The surface this nanobody covered on the PilZ domain-containing protein from Litorivivens was a patch of strands and adjoining loops, where leucine, valine and glycine lay among charged side chains, together with an arginine-rich stretch near the N-terminus. All structures and binding outcomes described here came from computational prediction, and none was measured.

The target sequence: MVDSPDGAQRRRHFRLPYPTSDQPVLEAGDVQHRVIEIAEGGIRVILKPSTQLQLDEEISGVIQFRGEHAENVSGHVLRIDIQHVVVQLDKGISQQRVMQEQAYLRKKYPNFLRNPRT

The starting nanobody: QVQLQESGGGTVQPGGSLKLSCSAAPEISSSLIFMGWFRQAPGQEREFVAGIFLAIGRTYYADSVKGRFTISRDNAMNAVYLQMNSVKAEDTAVYYCAATTDEWVLPPADYFDYWGQGTQVTVSS

In silico complex, binder last:
């Protein structure tokens, strides 16, 4: 990693994966996508067999988190993998929501979110 | 070792044009997601100017440069260009190229893995 010229920038966005048993749902129109990973600026979702997403396609909708917490998101398809789609968000997920989801997952699944770096 | 290299800076008269270039070293170019330009005038905070998602070509601009500046990328997706038209005195700054491999970057972008050394642009009559 190379330091910025003024030395002041945010750290790389934290990514929060979800275990299969507890994935939130993105509701985009009448289509639902399971969300397997979130960050402030992006999400990774599972493609439904009946729905085709295209590169650069705009997506907007509501992610339903546990406890009636919902966030409006909008963005576009940045990458399509075999079974996953990465959506780069223009209107993202709040830092507070990501932190609350992390705290929930750490409590409920203590071995799932092992720190990959220390 | 230099990972991003800017070129094209110099002196230009108000209302004139200048084109900046930034190339990424081969060892990082295939992993880059988003590249852009920042600028910093003396005594000012660094500010975002323009950026582009390399794979899809989607662009973002600061309000202060919309309609005057255009960011573009080469076909190999290892370089970006900033075409500066109708330049003004307030465009005088050091311009920095920046790039990230973070697919979760949230434009106008607040995190970059790589930064160039900067190139001076001076708008003077």
């Amino acid at each position: 990693m190379v330091d910025s010229p003024d030395g002041a920038q945010r750290r790389r966005h934290f990514r929060l994966p979800y275990p299969t048993s507890d994935q939130p749902v993105l509701e985009a129109g009448d289509v639902q996508h399971r969300v397997i990973e979130i960050a402030e600026g992006g999400i990774r979702v599972i493609l439904k067999p009946s729905t085709q997403l295209q590169l650069d396609e705009e997506i907007s909708g509501v992610i339903q988190f546990r406890g009636e917490h919902a966030e409006n998101v909008s963005g576009h398809v940045l990458r399509i993998d075999i079974q996953h789609v990465v959506v780069q968000l223009d209107k993202g997920i709040s830092q507070q929501r990501v932190m609350q989801e992390q705290a929930y997952l750490r409590k409920k699944y203590p071995n799932f979110l092992r720190n990959p770096r220390t | 070792q230099v990972q991003l290299q800017e070129s094209g800076g110099g002196t230009v008269q108000p209302g004139g044009s200048l084109k900046l270039s930034c190339s990424a070293a081969p060892e990082i170019s295939s992993s880059l997601i988003f590249m852009g330009w920042f600028r910093q005038a003396p005594g000012q905070e660094r500010e975002f100017v323009a950026g582009i998602f390399l794979a899809i070509g989607r662009t973002y601009y600061a309000d202060s440069v919309k309609g005057r500046f255009t960011i573009s990328r080469d076909n190999a997706m290892n370089a970006v260009y900033l075409q500066m038209n109708s330049v003004k005195a307030e465009d005088t700054a050091v311009y920095y190229c920046a790039a990230t491999t973070d697919e979760w970057v949230l434009p106008p972008a607040d995190y970059f893995d790589y930064w160039g050394q900067g190139t001076q642009v001076t708008v003077s009559s």

Residues are numbered sequentially along each chain, not by an antibody scheme. At the outset, the binder's CDR2 lay against the strands around target His76, Leu78 and Gln88, while CDR3 set Trp104 against target Ala39, Gly42, Ile43 and Val86 and ran on along the N-terminal arginines. Each round altered the template, meaning the best design so far.

Round 1 combined D102N, L106V and Y111F, and predicted binding moved sharply downward. In the template, Asp102 formed a salt bridge with target Arg12, Leu106 rested on target Glu40 and Gly41, and Tyr111 lay along target Arg10 to Arg12. The variant could not be placed reliably, so the lost charge was only one possible cause.

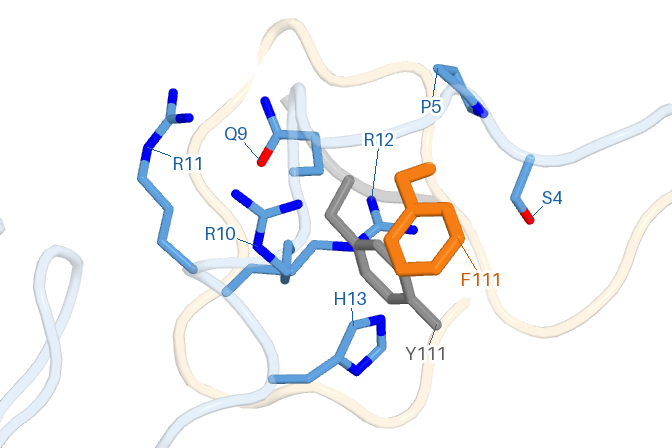
Y111F beside target Arg10, Arg11 and Arg12, with the old side chain gray, the new one orange and target residues blue. Here and below, any dashes link polar atoms that lie close in one sampled model; a bond that most other predictions lack is treated as absent in the text.

With E103D and D110L in round 2, engagement with the target likely faded. Binder Glu103 had paired with target Arg44 and Arg79, and binder Asp110 with target Arg10. Shortening one acid and removing the other might have loosened these pairings, but no dependable pose emerged to confirm it.

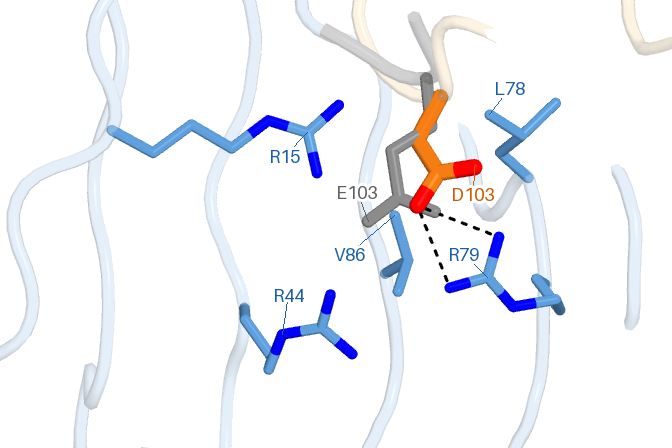
E103D near target Arg15, Arg44 and Arg79.

Carrying F53L alone in round 3, the binder was expected to underperform the template. Phe53 in CDR2 had packed against target Leu78 and Gln88. The variant's placement was uncertain, but since leucine is also hydrophobic, the result suggested that the ring's size or flat shape mattered.

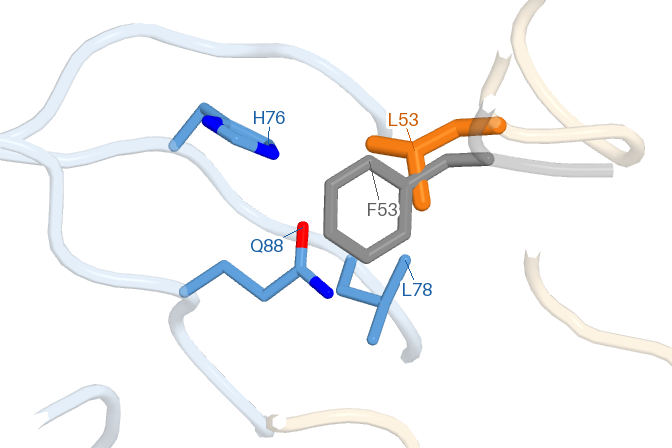
F53L beside target His76, Leu78 and Gln88.

Computed affinity after L32I and D102S, in round 4, stood below that of the template. Leu32 in CDR1 had no lasting target contact, whereas Asp102 had hydrogen-bonded to target His13 besides pairing with Arg12. Serine is shorter and neutral, which made it the likelier culprit, although there was no trustworthy complex and the substitutions were not separated.

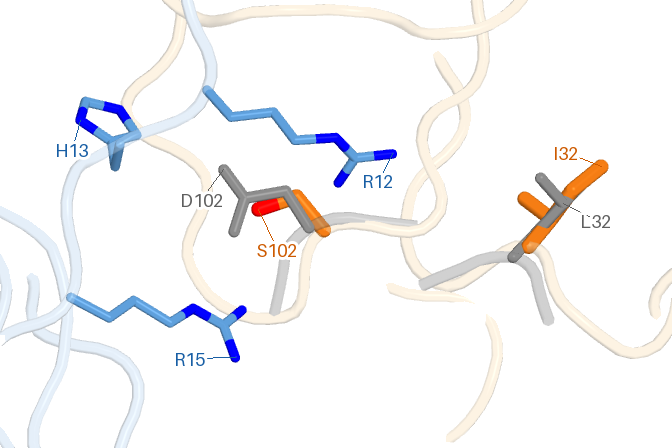
D102S and L32I, with target Arg12, His13 and Arg15.

In round 5, R58D, V105K and D110A pushed modelled binding far downward. Binder Arg58 had formed salt bridges with target Asp56 and Glu58, so an aspartate there would plausibly be repelled. Alanine also removed the charge facing target Arg10, and lysine replaced a valine whose backbone bonded to target Gln88. No convincing pose was found, and any of these could have contributed.

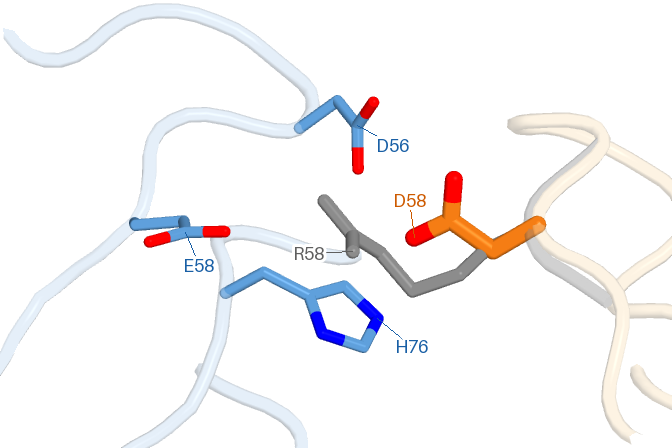
R58D near target Asp56, Glu58 and His76, with the variant laid onto the earlier design's pose.

The thing to know about I56V and Y111D, in round 6, was that they greatly weakened the predicted interaction. Binder Ile56 had leaned on target Asp56 and His76, and binder Tyr111 on the N-terminal arginines. An acid might seem suited to those arginines, but both substitutions gave up packing surface, perhaps explaining why the variant found no clear seat.

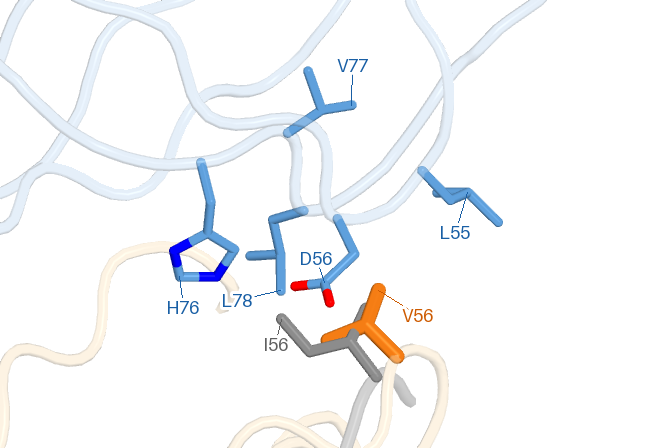
I56V beside target Asp56, His76 and Leu78.

Round 7 paired E103D with W104F, and predicted binding moved upward. Asp103 kept the salt bridges to target Arg44 and Arg79 and also engaged Arg15. Phe104 occupied much the same largely nonpolar patch as the tryptophan, touching target Glu37 instead of Arg44. Target Gln88 gained a hydrogen bond from binder Tyr60 and lost that to the Val105 backbone, while binder Arg58 let go of target Glu58. The smaller pair may have fitted better among the arginines, though neither could be credited alone. This variant became the template.

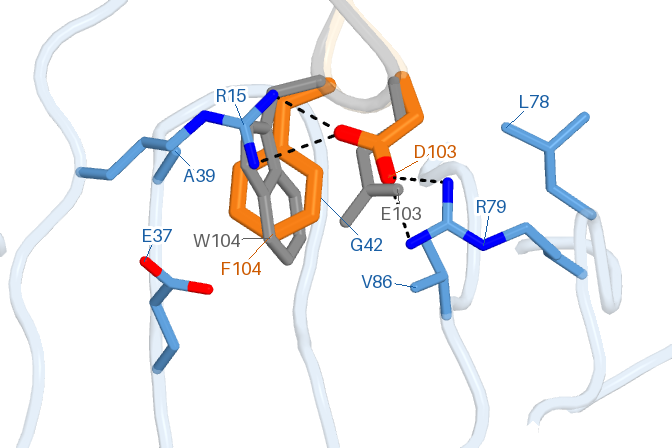
W104F and E103D among target Arg15, Glu37, Ala39, Arg79 and Val86.

With F104W, V105T and F112Y in round 8, engagement likely fell away steeply. Binder Val105 had only grazed target Gly41 and Gln88, and binder Phe112 had no persistent contact. Suspicion therefore fell on returning the bulkier tryptophan to the patch around target Ala39, but no reliable structure supported that inference.

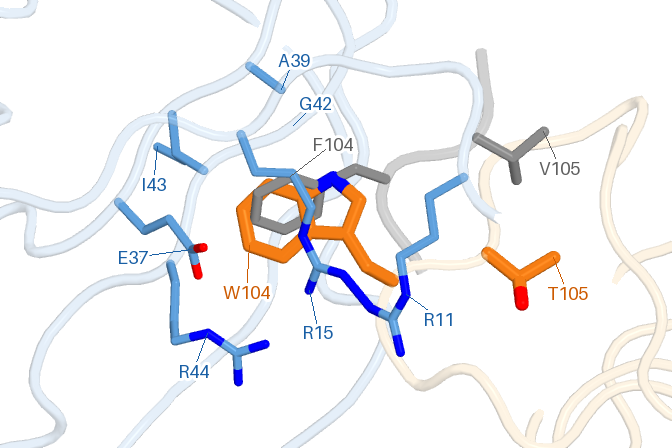
F104W and V105T, with target Arg15, Ala39, Gly42 and Arg44.

Carrying Y60W in round 9, the binder was predicted to trail the template. Tyr60 had hydrogen-bonded to target Gln88, whereas tryptophan, larger and lacking the hydroxyl, made no stable contact. Binder Ile56 also left target Leu78, and binder Asp103 lost target Arg15, suggesting a disturbance that spread beyond CDR2.

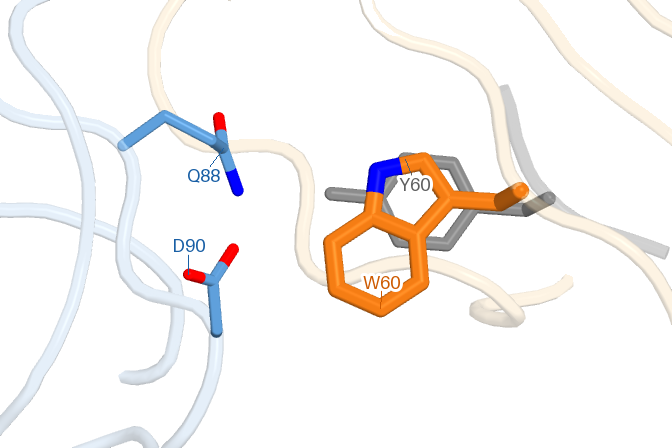
Y60W near target Gln88 and Asp90.

Modelled affinity after D113M and Y114R, in round 10, stood far below the template's. Binder Asp113 had paired with target Arg12, while its neighbour Tyr114 had no regular partner on the target. Removing an acid and adding a base near an arginine-rich segment was plausibly unfavourable, although the variant's position remained unresolved.

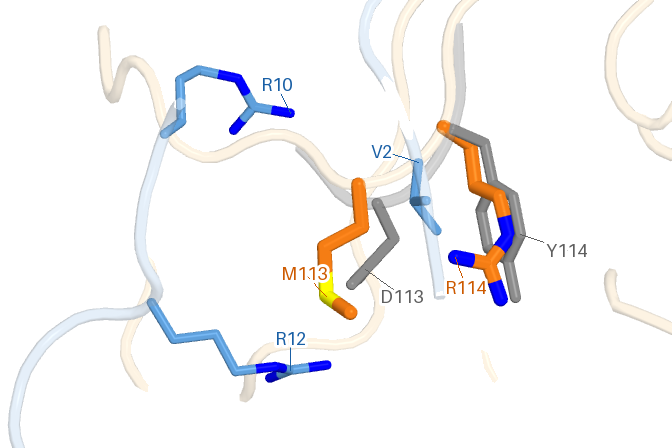
D113M and Y114R near target Arg10 and Arg12, with the variant laid onto the earlier design's pose.

In round 11, D102Q pushed predicted binding essentially nowhere. Asp102, by then paired with target Arg15, gave way to a glutamine that hydrogen-bonded to the target backbone at Arg11 and His13 and packed against Arg12 and His13. CDR2 both gained and lost contacts. The exchanges apparently balanced, and the template kept its aspartate.

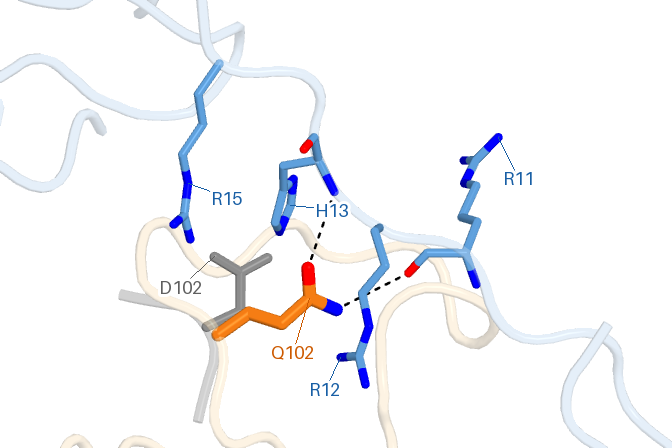
D102Q beside target Arg11, Arg12, His13 and Arg15.

The point about I33V, L106R and P108R, in round 12, was that they strengthened the computed interaction. Arg106 kept the leucine's contact with target Gly41 and reached the target backbone at Leu89 and Asp90, as suits a long hydrogen-bond donor. Arg108 formed a salt bridge with target Glu40, where proline had offered no steady contact. Val33 merely brushed target Leu78, against which isoleucine had packed. The pose shifted, with binder Tyr60 moving its hydrogen bond from target Gln88 to His76. The arginines seemed the likely source of the gain, though neither was tested alone, and all three substitutions entered the template.

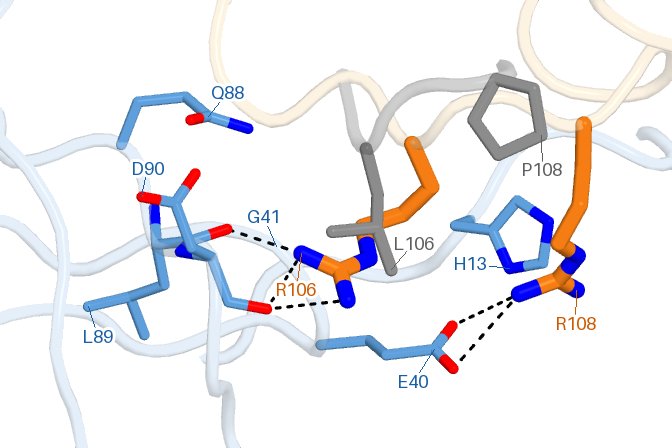
L106R and P108R, with target Glu40, Gly41, Leu89 and Asp90.

Round 13 brought F53L, D103E and D113T, and predicted binding moved downward. Leu53 retained the ring's partners, target His76, Leu78 and Gln88, and Thr113 gave up only a glancing touch on target Arg12. Glu103 held target Arg79 but lost Arg15 and Val86, and binder Ile56 slipped off target Leu78. The longer acid probably fitted less well, but F53L had already been unfavourable by itself.

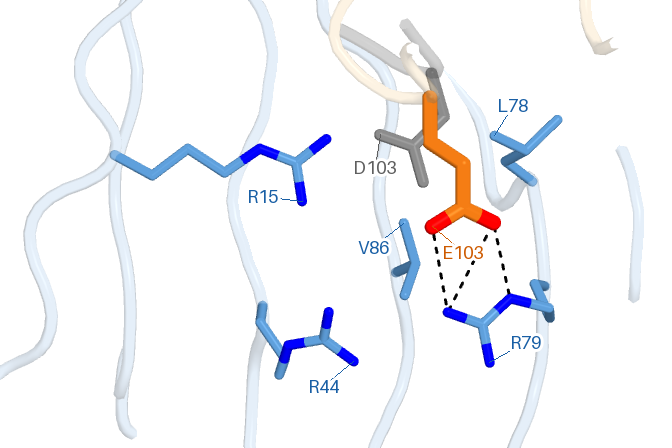
D103E among target Arg15, Arg79 and Val86.

With F53M and Y111I in round 14, modelled engagement faded badly. Binder Phe53 had covered target His76, Leu78 and Gln88, while binder Tyr111 had come to lie against target His13 and hydrogen-bond to Glu40. No credible pose remained, possibly because neither replacement offered a flat ring and isoleucine had no hydroxyl.

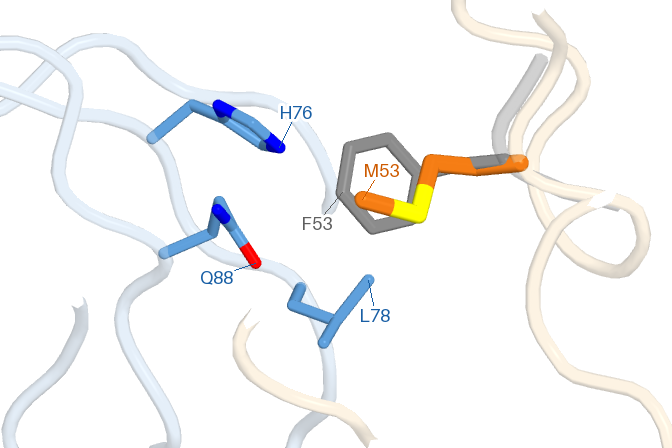
F53M beside target His76, Leu78 and Gln88.

Carrying F34A in round 15, the binder was expected to outbind the template. Neither phenylalanine nor alanine at this CDR1 position made sustained contact with the target, so the contacts did not explain the gain. An indirect effect on how the loops settled was conceivable. Ala34 was carried forward.

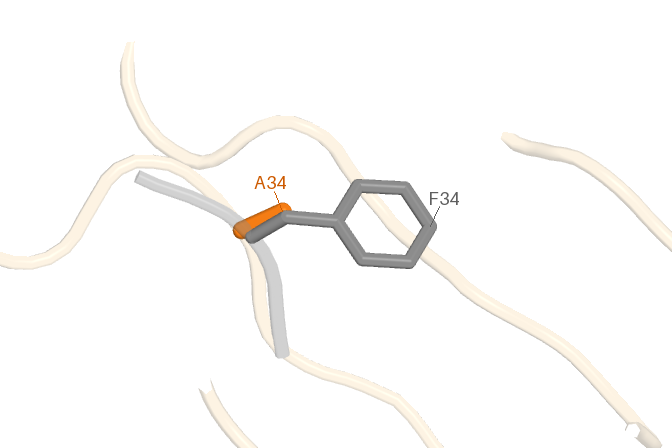
F34A, with no target residue close enough to be drawn.

Predicted affinity after Y111G, in round 16, stood far below that of the template. Tyr111 had packed against target His13 and hydrogen-bonded to both His13 and Glu40, while glycine scarcely reached the histidine. Binder Tyr60 and Arg106 also lost contacts with target Asp90, as did binder Phe104 with target Gly41. The tyrosine may thus have braced the wider interface, and it stayed.

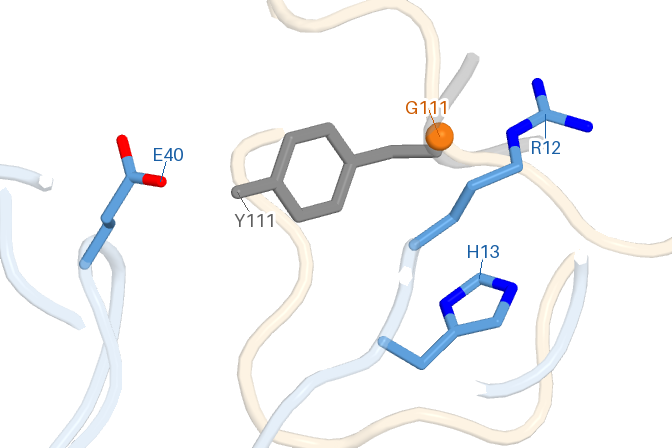
Y111G near target Arg12, His13 and Glu40.

The best design overall was the round 15 variant, carrying I33V, F34A, E103D, W104F, L106R and P108R. Its predicted binding was far better than that of the starting nanobody, although the modelled interface was only moderately certain.

Its sequence: QVQLQESGGGTVQPGGSLKLSCSAAPEISSSLVAMGWFRQAPGQEREFVAGIFLAIGRTYYADSVKGRFTISRDNAMNAVYLQMNSVKAEDTAVYYCAATTDDFVRPRADYFDYWGQGTQVTVSS

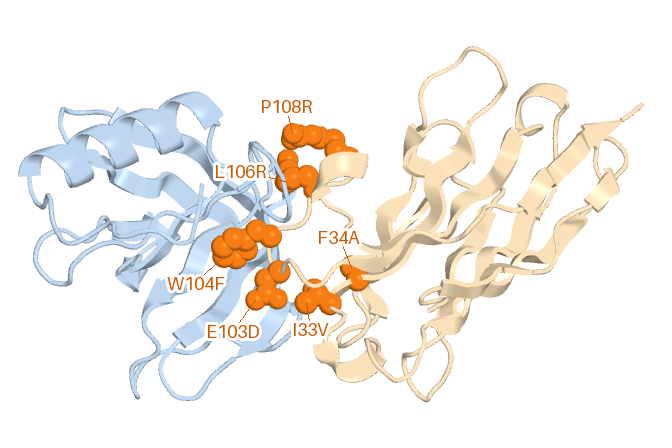
The whole final complex, with the target pale blue, the binder pale orange and side chains that differ from the start as orange spheres.

Taken together, the predictions favored a CDR3 with phenylalanine at 104 on the patch formed by target Ala39, Gly42, Ile43 and Val86, next to a short acid at 103 facing target Arg79. They favored arginines at binder positions 106 and 108, reaching the target's Leu89 and Asp90 backbone and its Glu40 side chain respectively. Those preferences rested on combined substitutions. Single substitutions supported the binder's Tyr111 against target His13 and Glu40, its Phe53 over target Leu78, tyrosine over tryptophan at 60, and a small alanine at 34, away from the contact surface. Binder position 102 accepted glutamine as well as aspartate.

The clearest things to avoid were stripping the ring from binder position 53 or 111 and enlarging Tyr60 to tryptophan. With less certainty, because other substitutions came along, the predictions also disfavored an acid in place of binder Arg58, opposite target Asp56 and Glu58, and the removal of Asp110 or Asp113 from a binder that used them to hold the target's N-terminal arginines.